Designing a nanobody against a DUF559 domain-containing protein

The target was a DUF559 domain-containing protein from the Terrabacteria group, and the sequence used may be just one domain of it. The binding site brought together helical stretches from near both ends of the chain, along with neighbouring loop residues.

Target sequence: MTPWERKLWHGYLKTYPVRWQRQKPIGRFIVDFYCAKARLVIELDGGGHYSEDARAADLQRTKELEHEGLMVIRFSNLEVDRMFCEVCEQIDRVARQRIG

Starting nanobody (VHH): QVQLVESGGGLVQPGGSLRLSCAASGFTFRSYPMNWVRQPPGKGLEWVSGINPLGNGKTYADSVEGRFTIIRDNDKKMVYLQMTSLKTEDTAVYYCAKDKGDYGDEYTLEYLEPSEGQGTQVTVSS

Predicted starting complex, target first:
Amino acid sequence: MTPWERKLWHGYLKTYPVRWQRQKPIGRFIVDFYCAKARLVIELDGGGHYSEDARAADLQRTKELEHEGLMVIRFSNLEVDRMFCEVCEQIDRVARQRIG
Amino acid sequence: QVQLVESGGGLVQPGGSLRLSCAASGFTFRSYPMNWVRQPPGKGLEWVSGINPLGNGKTYADSVEGRFTIIRDNDKKMVYLQMTSLKTEDTAVYYCAKDKGDYGDEYTLEYLEPSEGQGTQVTVSS
Repeated sequence: MTPWERKLWHGYLKTYPVRWQRQKPIGRFIVDFYCAKARLVIELDGGGHYSEDARAADLQRTKELEHEGLMVIRFSNLEVDRMFCEVCEQIDRVARQRIG
Repeated sequence: QVQLVESGGGLVQPGGSLRLSCAASGFTFRSYPMNWVRQPPGKGLEWVSGINPLGNGKTYADSVEGRFTIIRDNDKKMVYLQMTSLKTEDTAVYYCAKDKGDYGDEYTLEYLEPSEGQGTQVTVSS
């Protein structure tokens, strides 16, 4: 796990009221964080992928996960580092909306 | 300079209640998990309770679960520990502690930054 993944796990997701899993295999992918009850995937990345191939791969990954009925939200490592409270708030908002 | 100032301790009979307070300054309070730790007489620090940045995830040591409640107020930069059904074994100096935010593979007491102040003394005695 990267330092930012450790921060998000230990600083927030581990103690979230609904269970999250780390490094969850889903189909052919291993996602960073997964909440089964919300059908929600979180992925962290080291910033934008600036190549066309990297963006296309991210879009295809998202489409495949969405076909499984999952929502994917992404945060940059910079957002986790500098905007941690806002990241936590958005995760709570999306998870609660999906759980109902 | 991170500063954490505890208050609200005192002498109380077994079965009594107290509410501890911790005033925080010198860091972005709402971005960090906060914790209570305590030091019983002649013993090392032990972890008591933790609360996540939004306050919607709370954890407790087995010895206090069901009796203690951790609460935070991000607007006022305060952490509280509401203690009920106090026992003599709860006698200790209580400190609040900030997470360091730089975690290894395991989360342990070494990743907490306890207050460098005097803490607040809780004494439970009949």

All structures and binding outcomes here were predicted by computation, not measured. Residues are numbered sequentially along each chain, not by an antibody scheme.

In the starting model, the binder's CDR1 set Arg30 against target Cys85 and Glu86, and Pro33 against target Gly11. In CDR2, Asn52 and Leu54 met target Tyr12, while Asn56 rested on target Pro17 and hydrogen-bonded to Asp92. From CDR3, Tyr103 lay along the target's N-terminal helix. Each variant was compared with the parent sequence, meaning the best design up to that point, and all substitutions were in the binder.

1. Asp105→Glu lengthened an acidic CDR3 side chain that only grazed target Arg6 and His10. The modelled interaction got stronger, and this variant became the parent sequence. Glu105 formed a salt bridge with Arg6, and both it and binder Gly104 gained backbone hydrogen bonds to His10. The extra methylene probably helped the carboxylate reach the arginine.

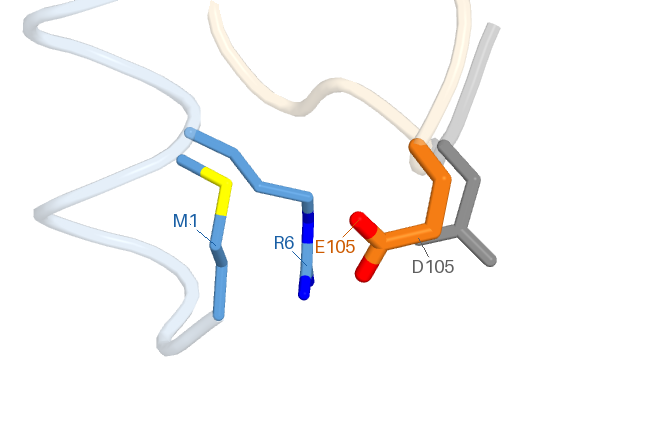
Asp105→Glu beside target Met1 and Arg6, with the old side chain in gray, the new one in orange and target residues in blue. Throughout, dashed lines are the polar contacts of just the one model drawn; the text follows the consensus of the predictions, so the two can differ.

2. Gly57→Tyr put a large ring at a CDR2 position that had been in faint contact with target Thr15. The modelled interaction became much weaker, and the parent sequence was kept. No reliable binding pose emerged, so the cause is uncertain, but the loop may need glycine's small size or unusual backbone freedom.

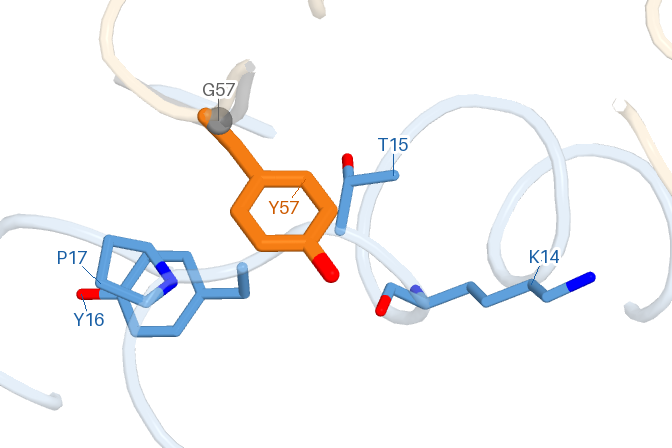
Gly57→Tyr laid onto the parent's pose, near target Lys14, Thr15, Tyr16 and Pro17.

3. Tyr103→Asp replaced the residue that lay against target Arg6, Lys7, His10 and Gly11 and made a backbone hydrogen bond to Arg6. This greatly weakened the modelled interaction, so tyrosine stayed. The variant could not be placed with confidence. An acid might seem suited to such a basic patch, but aspartate probably could not replace the ring's broad contact with the helix.

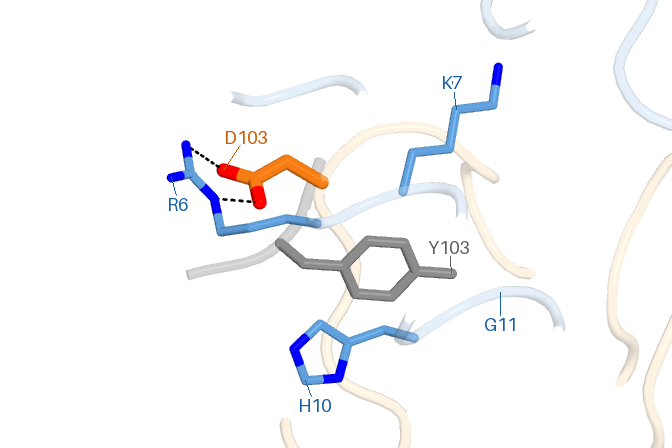
Tyr103→Asp with target Arg6, Lys7, His10 and Gly11.

4. Arg30→Lys, Glu105→Asp and Pro114→Val came together. Arg30 had touched target Cys85 and paired with Glu86, Glu105 had bonded to target Arg6 and His10, and Pro114 had no lasting target contact. The modelled interaction got much stronger, making this the new parent sequence. Lys30 still lay against Cys85 and Asp105 kept the backbone hydrogen bond to His10, but the salt bridges were gone, and Val114 made no steady contact either. These contacts do not explain the gain. Replacing proline may have let CDR3 settle differently, though no substitution was isolated.

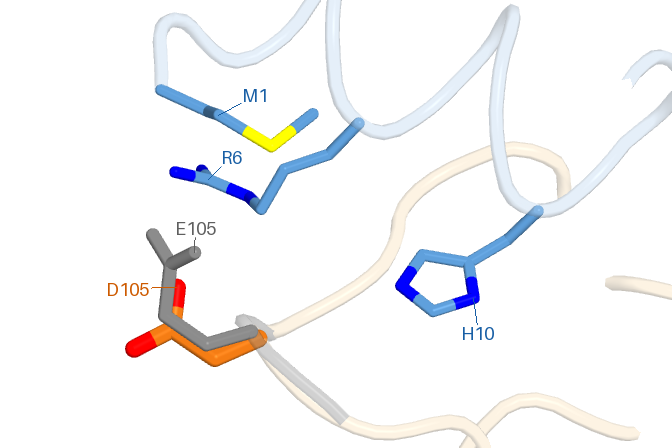
Glu105→Asp with target Met1, Arg6 and His10.

5. Asn56→His, Gly104→Ser and Tyr107→Ala altered CDR2 and CDR3. Asn56 had rested on target Pro17, while target His10 had a backbone hydrogen bond with Gly104 and contact with Tyr107. The result was a far weaker modelled interaction, and none was kept. His56 hydrogen-bonded to target Tyr12 and lay against Tyr12, Tyr16 and Pro17. However, Ser104 only brushed Arg6 and His10, Ala107 lost contact, and binder Asp105 lost its bond to His10. The looser hold on His10 plausibly outweighed the new CDR2 contacts.

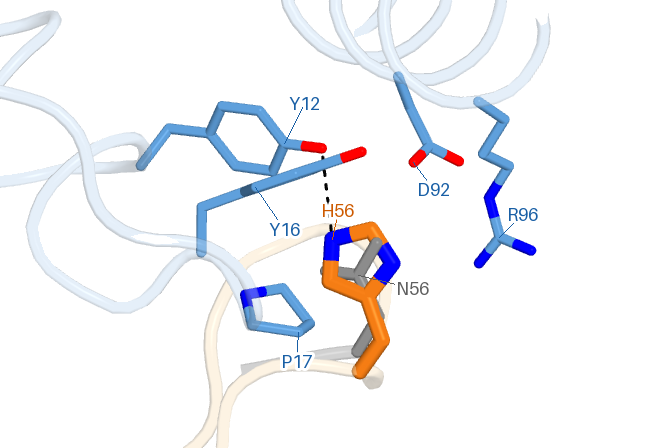
Asn56→His among target Tyr12, Tyr16, Pro17, Asp92 and Arg96.

6. Asn56→Val, Tyr103→Glu and Gly104→Tyr changed, respectively, the contact with target Pro17, the ring along the N-terminal helix and the glycine bonded to target His10. The modelled interaction weakened sharply, leaving the parent sequence unchanged. There was no dependable pose to inspect. Losing Tyr103 is a reasonable suspect given variant 3, but the other substitutions may also have contributed.

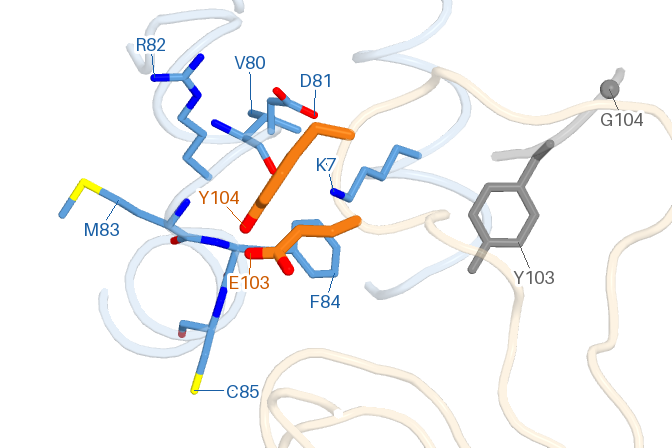
Tyr103→Glu and Gly104→Tyr laid onto the parent's pose, with target Lys7 and Val80 through Cys85.

7. Lys30→Arg restored the original residue beside target Cys85, together with Asn56→Ile at the contact with target Pro17 and Gly104→Arg at the backbone bond to target His10. The modelled interaction was much weaker, and the set was dropped. No clear binding arrangement was predicted. Since Arg30 had been compatible with the earlier poses, position 56 or 104 seems the likelier source of that disruption.

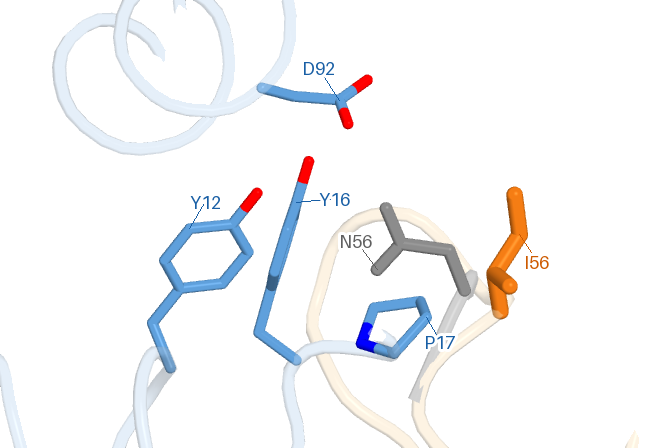
Asn56→Ile laid onto the parent's pose, near target Tyr12, Tyr16, Pro17 and Asp92.

8. Tyr103→Arg exchanged the ring covering target Arg6, Lys7, His10 and Gly11 for a long, positively charged side chain. A large weakening of the modelled interaction followed, and Tyr103 was retained. The binder's position became uncertain. Repulsion from Arg6 and Lys7 is possible, but aspartate had also fared badly, so loss of tyrosine's particular fit is the simpler explanation.

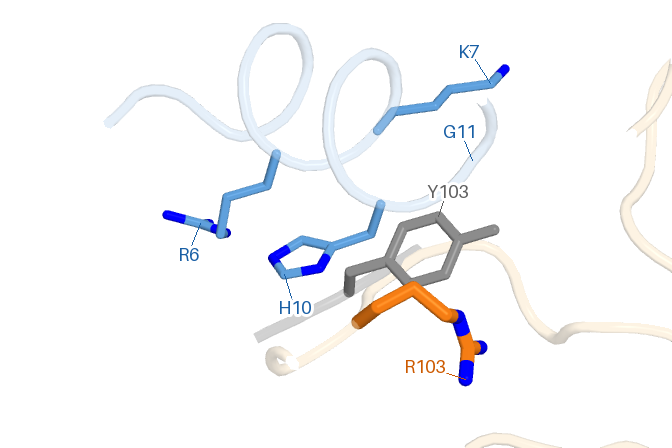
Tyr103→Arg with target Arg6, Lys7, His10 and Gly11.

9. Gly57→Ile added a branched hydrophobic side chain where glycine had skimmed target Thr15. The modelled interaction got far weaker, so glycine stayed. As with tyrosine here, no trustworthy pose resulted. That an aromatic and an aliphatic residue behaved alike suggests a constraint on space or backbone shape.

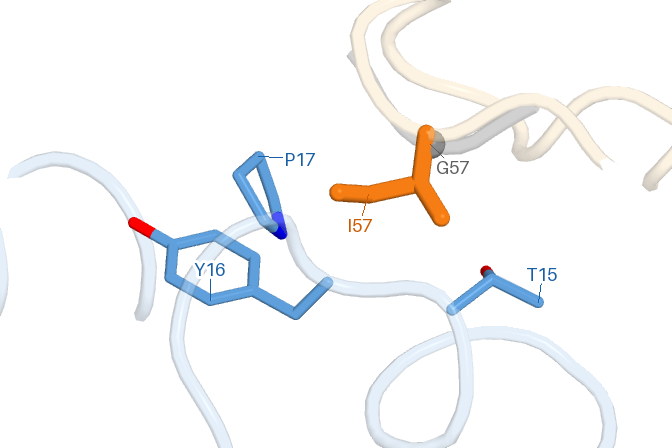
Gly57→Ile laid onto the parent's pose, beside target Thr15, Tyr16 and Pro17.

10. Ser31→Leu, Leu54→Lys and Tyr107→Asp were combined. Ser31 had lightly touched target Phe84 and Cys85, Leu54 had nestled among target Tyr12, Cys88, Glu89 and Asp92, and Tyr107 had leaned on target His10. Together they made the modelled interaction much weaker and were discarded. The complex was too uncertain to read contacts from. Despite the nearby acids, lysine may have been a poor replacement for leucine against Tyr12 and Cys88, although its effect was not separated from the others.

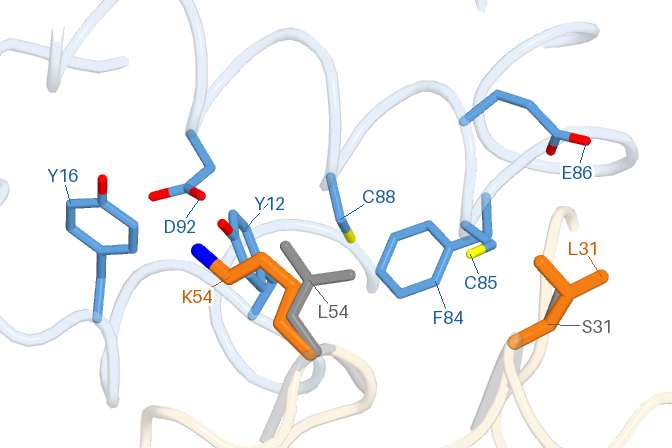
Leu54→Lys and Ser31→Leu laid onto the parent's pose, with target residues including Tyr12, Phe84, Cys85, Cys88 and Asp92.

11. Pro53→Ala removed the CDR2 proline ring that sat against target Phe84. Small as the change was, the modelled interaction weakened greatly, and proline was kept. No convincing pose was found. Proline probably supplied both a nonpolar contact and a backbone restraint that positioned the neighbouring Leu54.

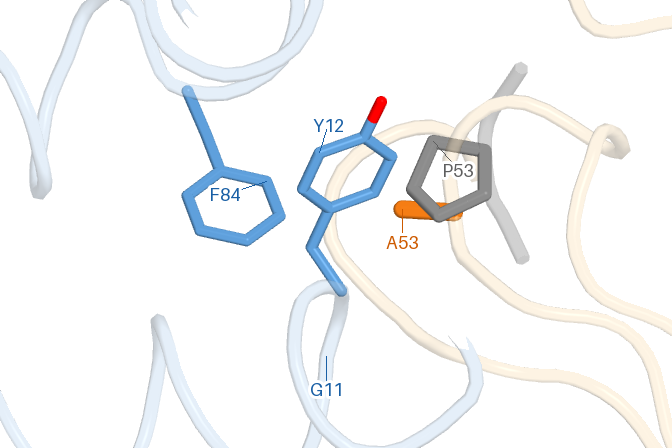
Pro53→Ala with target Gly11, Tyr12 and Phe84.

12. Asn52→Ser shortened a residue touching target Tyr12, Gly57→Asn added a side chain near target Thr15, and Tyr103→Trp enlarged the ring on the N-terminal helix. The modelled interaction came out far weaker, and the parent sequence stood. The binder had no well-defined placement. Because Gly57 had already proved sensitive, this variant could not show whether tryptophan alone would be tolerated at position 103.

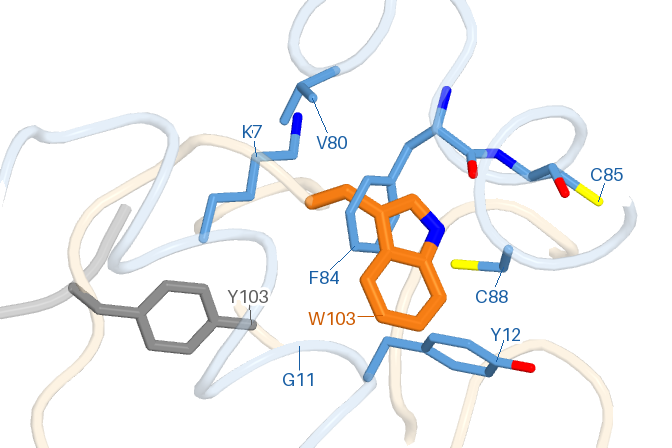
Tyr103→Trp laid onto the parent's pose, with target residues including Lys7, Gly11, Tyr12 and Phe84.

13. Asp105→His replaced the acid whose backbone hydrogen bond tied CDR3 to target His10. This left the modelled interaction much weaker, and Asp105 remained. His105 made only glancing contact with target Met1, Arg6 and His10, and the bonds to His10 from binder positions 104 and 105 disappeared. Since both aspartate and glutamate had supported those bonds, a negative charge near Arg6 may help hold the loop in place.

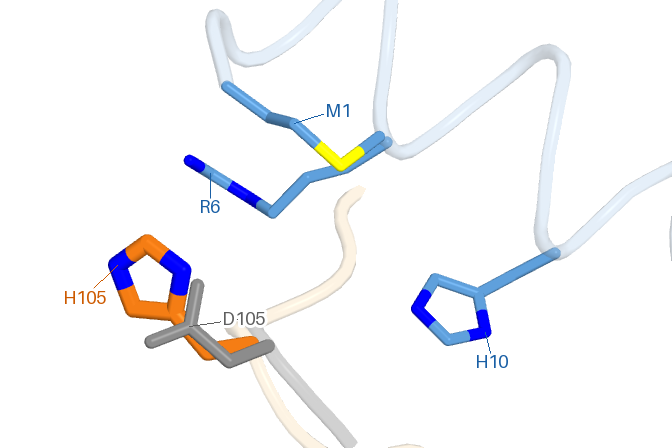
Asp105→His with target Met1, Arg6 and His10.

14. Asn56→Thr kept a small polar residue at the contact with target Pro17 but added a branch next to the backbone. The modelled interaction became far weaker, and the substitution was not carried forward. Without a reliable pose the reason is tentative, but asparagine readily adopts turn conformations that beta-branched residues disfavor.

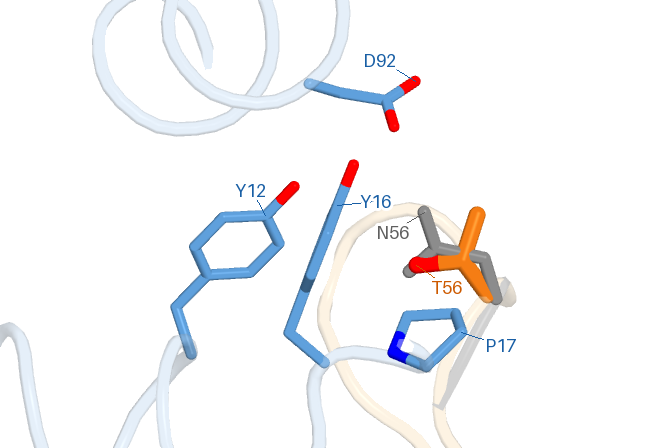
Asn56→Thr laid onto the parent's pose, near target Tyr12, Tyr16, Pro17 and Asp92.

15. Asn56→Ile, now on its own, put a hydrophobic side chain where asparagine had met target Pro17. The modelled interaction weakened severely, so Asn56 stayed. Again the binder could not be confidently positioned. This fits a need for asparagine's shape in the loop, and this substitution could have been enough to account for variant 7.

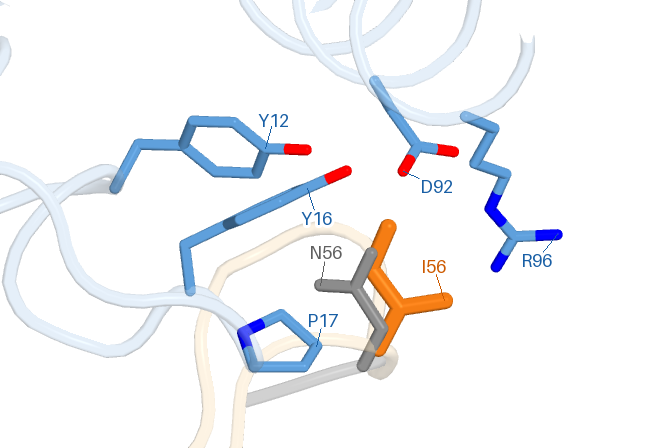
Asn56→Ile among target Tyr12, Tyr16, Pro17, Asp92 and Arg96.

16. Lys30→Ala, Pro33→Trp and Tyr107→Thr changed the residues lying against target Cys85, Gly11 and His10, respectively. The modelled interaction got much weaker, and the parent sequence was retained. No credible complex was predicted. Tryptophan may have been too bulky for the close approach to Gly11, while the smaller residues may have given up contact, but these effects could not be separated.

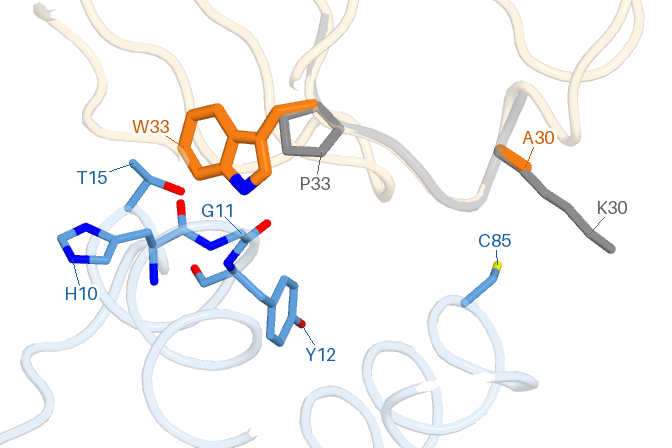
Pro33→Trp and Lys30→Ala laid onto the parent's pose, with target His10, Gly11, Tyr12, Thr15 and Cys85.

The best design overall was variant 4: QVQLVESGGGLVQPGGSLRLSCAASGFTFKSYPMNWVRQPPGKGLEWVSGINPLGNGKTYADSVEGRFTIIRDNDKKMVYLQMTSLKTEDTAVYYCAKDKGDYGDEYTLEYLEVSEGQGTQVTVSS

It differed from the start only by Arg30→Lys and Pro114→Val, since position 105 had returned to aspartate. Its interface was confidently predicted, and its modelled interaction was much stronger than that of the starting nanobody.

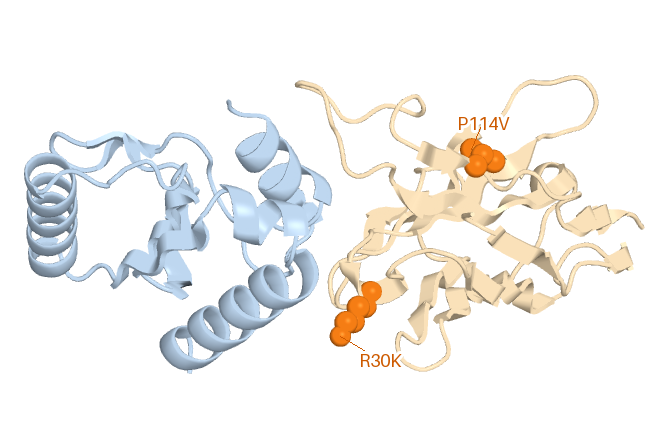
The whole final complex, with the target in pale blue, the binder in pale orange and the side chains that differ from the start as orange spheres.

For this target, the predictions favor a CDR3 fitted closely to the N-terminal helix. That means tyrosine at binder position 103 across target Arg6, Lys7, His10 and Gly11, with Gly104 and an acidic residue at 105 making backbone hydrogen bonds to His10, and Tyr107 resting against it. In CDR2 they favor Asn52 on target Tyr12, Pro53 on target Phe84, nonpolar Leu54 against target Tyr12 and Cys88, and Asn56 and Gly57 beside the target loop, where Thr59 also meets target Thr15. In CDR1, compact Pro33 meets target Gly11 and Lys30 meets target Cys85. Lys30 and Val114 are supported as a pair, and binder positions 33, 52, 54, 104 and 107 were changed only in combinations, so their individual needs are less certain.

The predictions argue against a charged residue at 103, histidine at 105, beta-branched residues at 56, bulk at 57 and loss of the proline ring at 53. They appear to reward loop shape and close fit more than salt bridges, which the best design did without.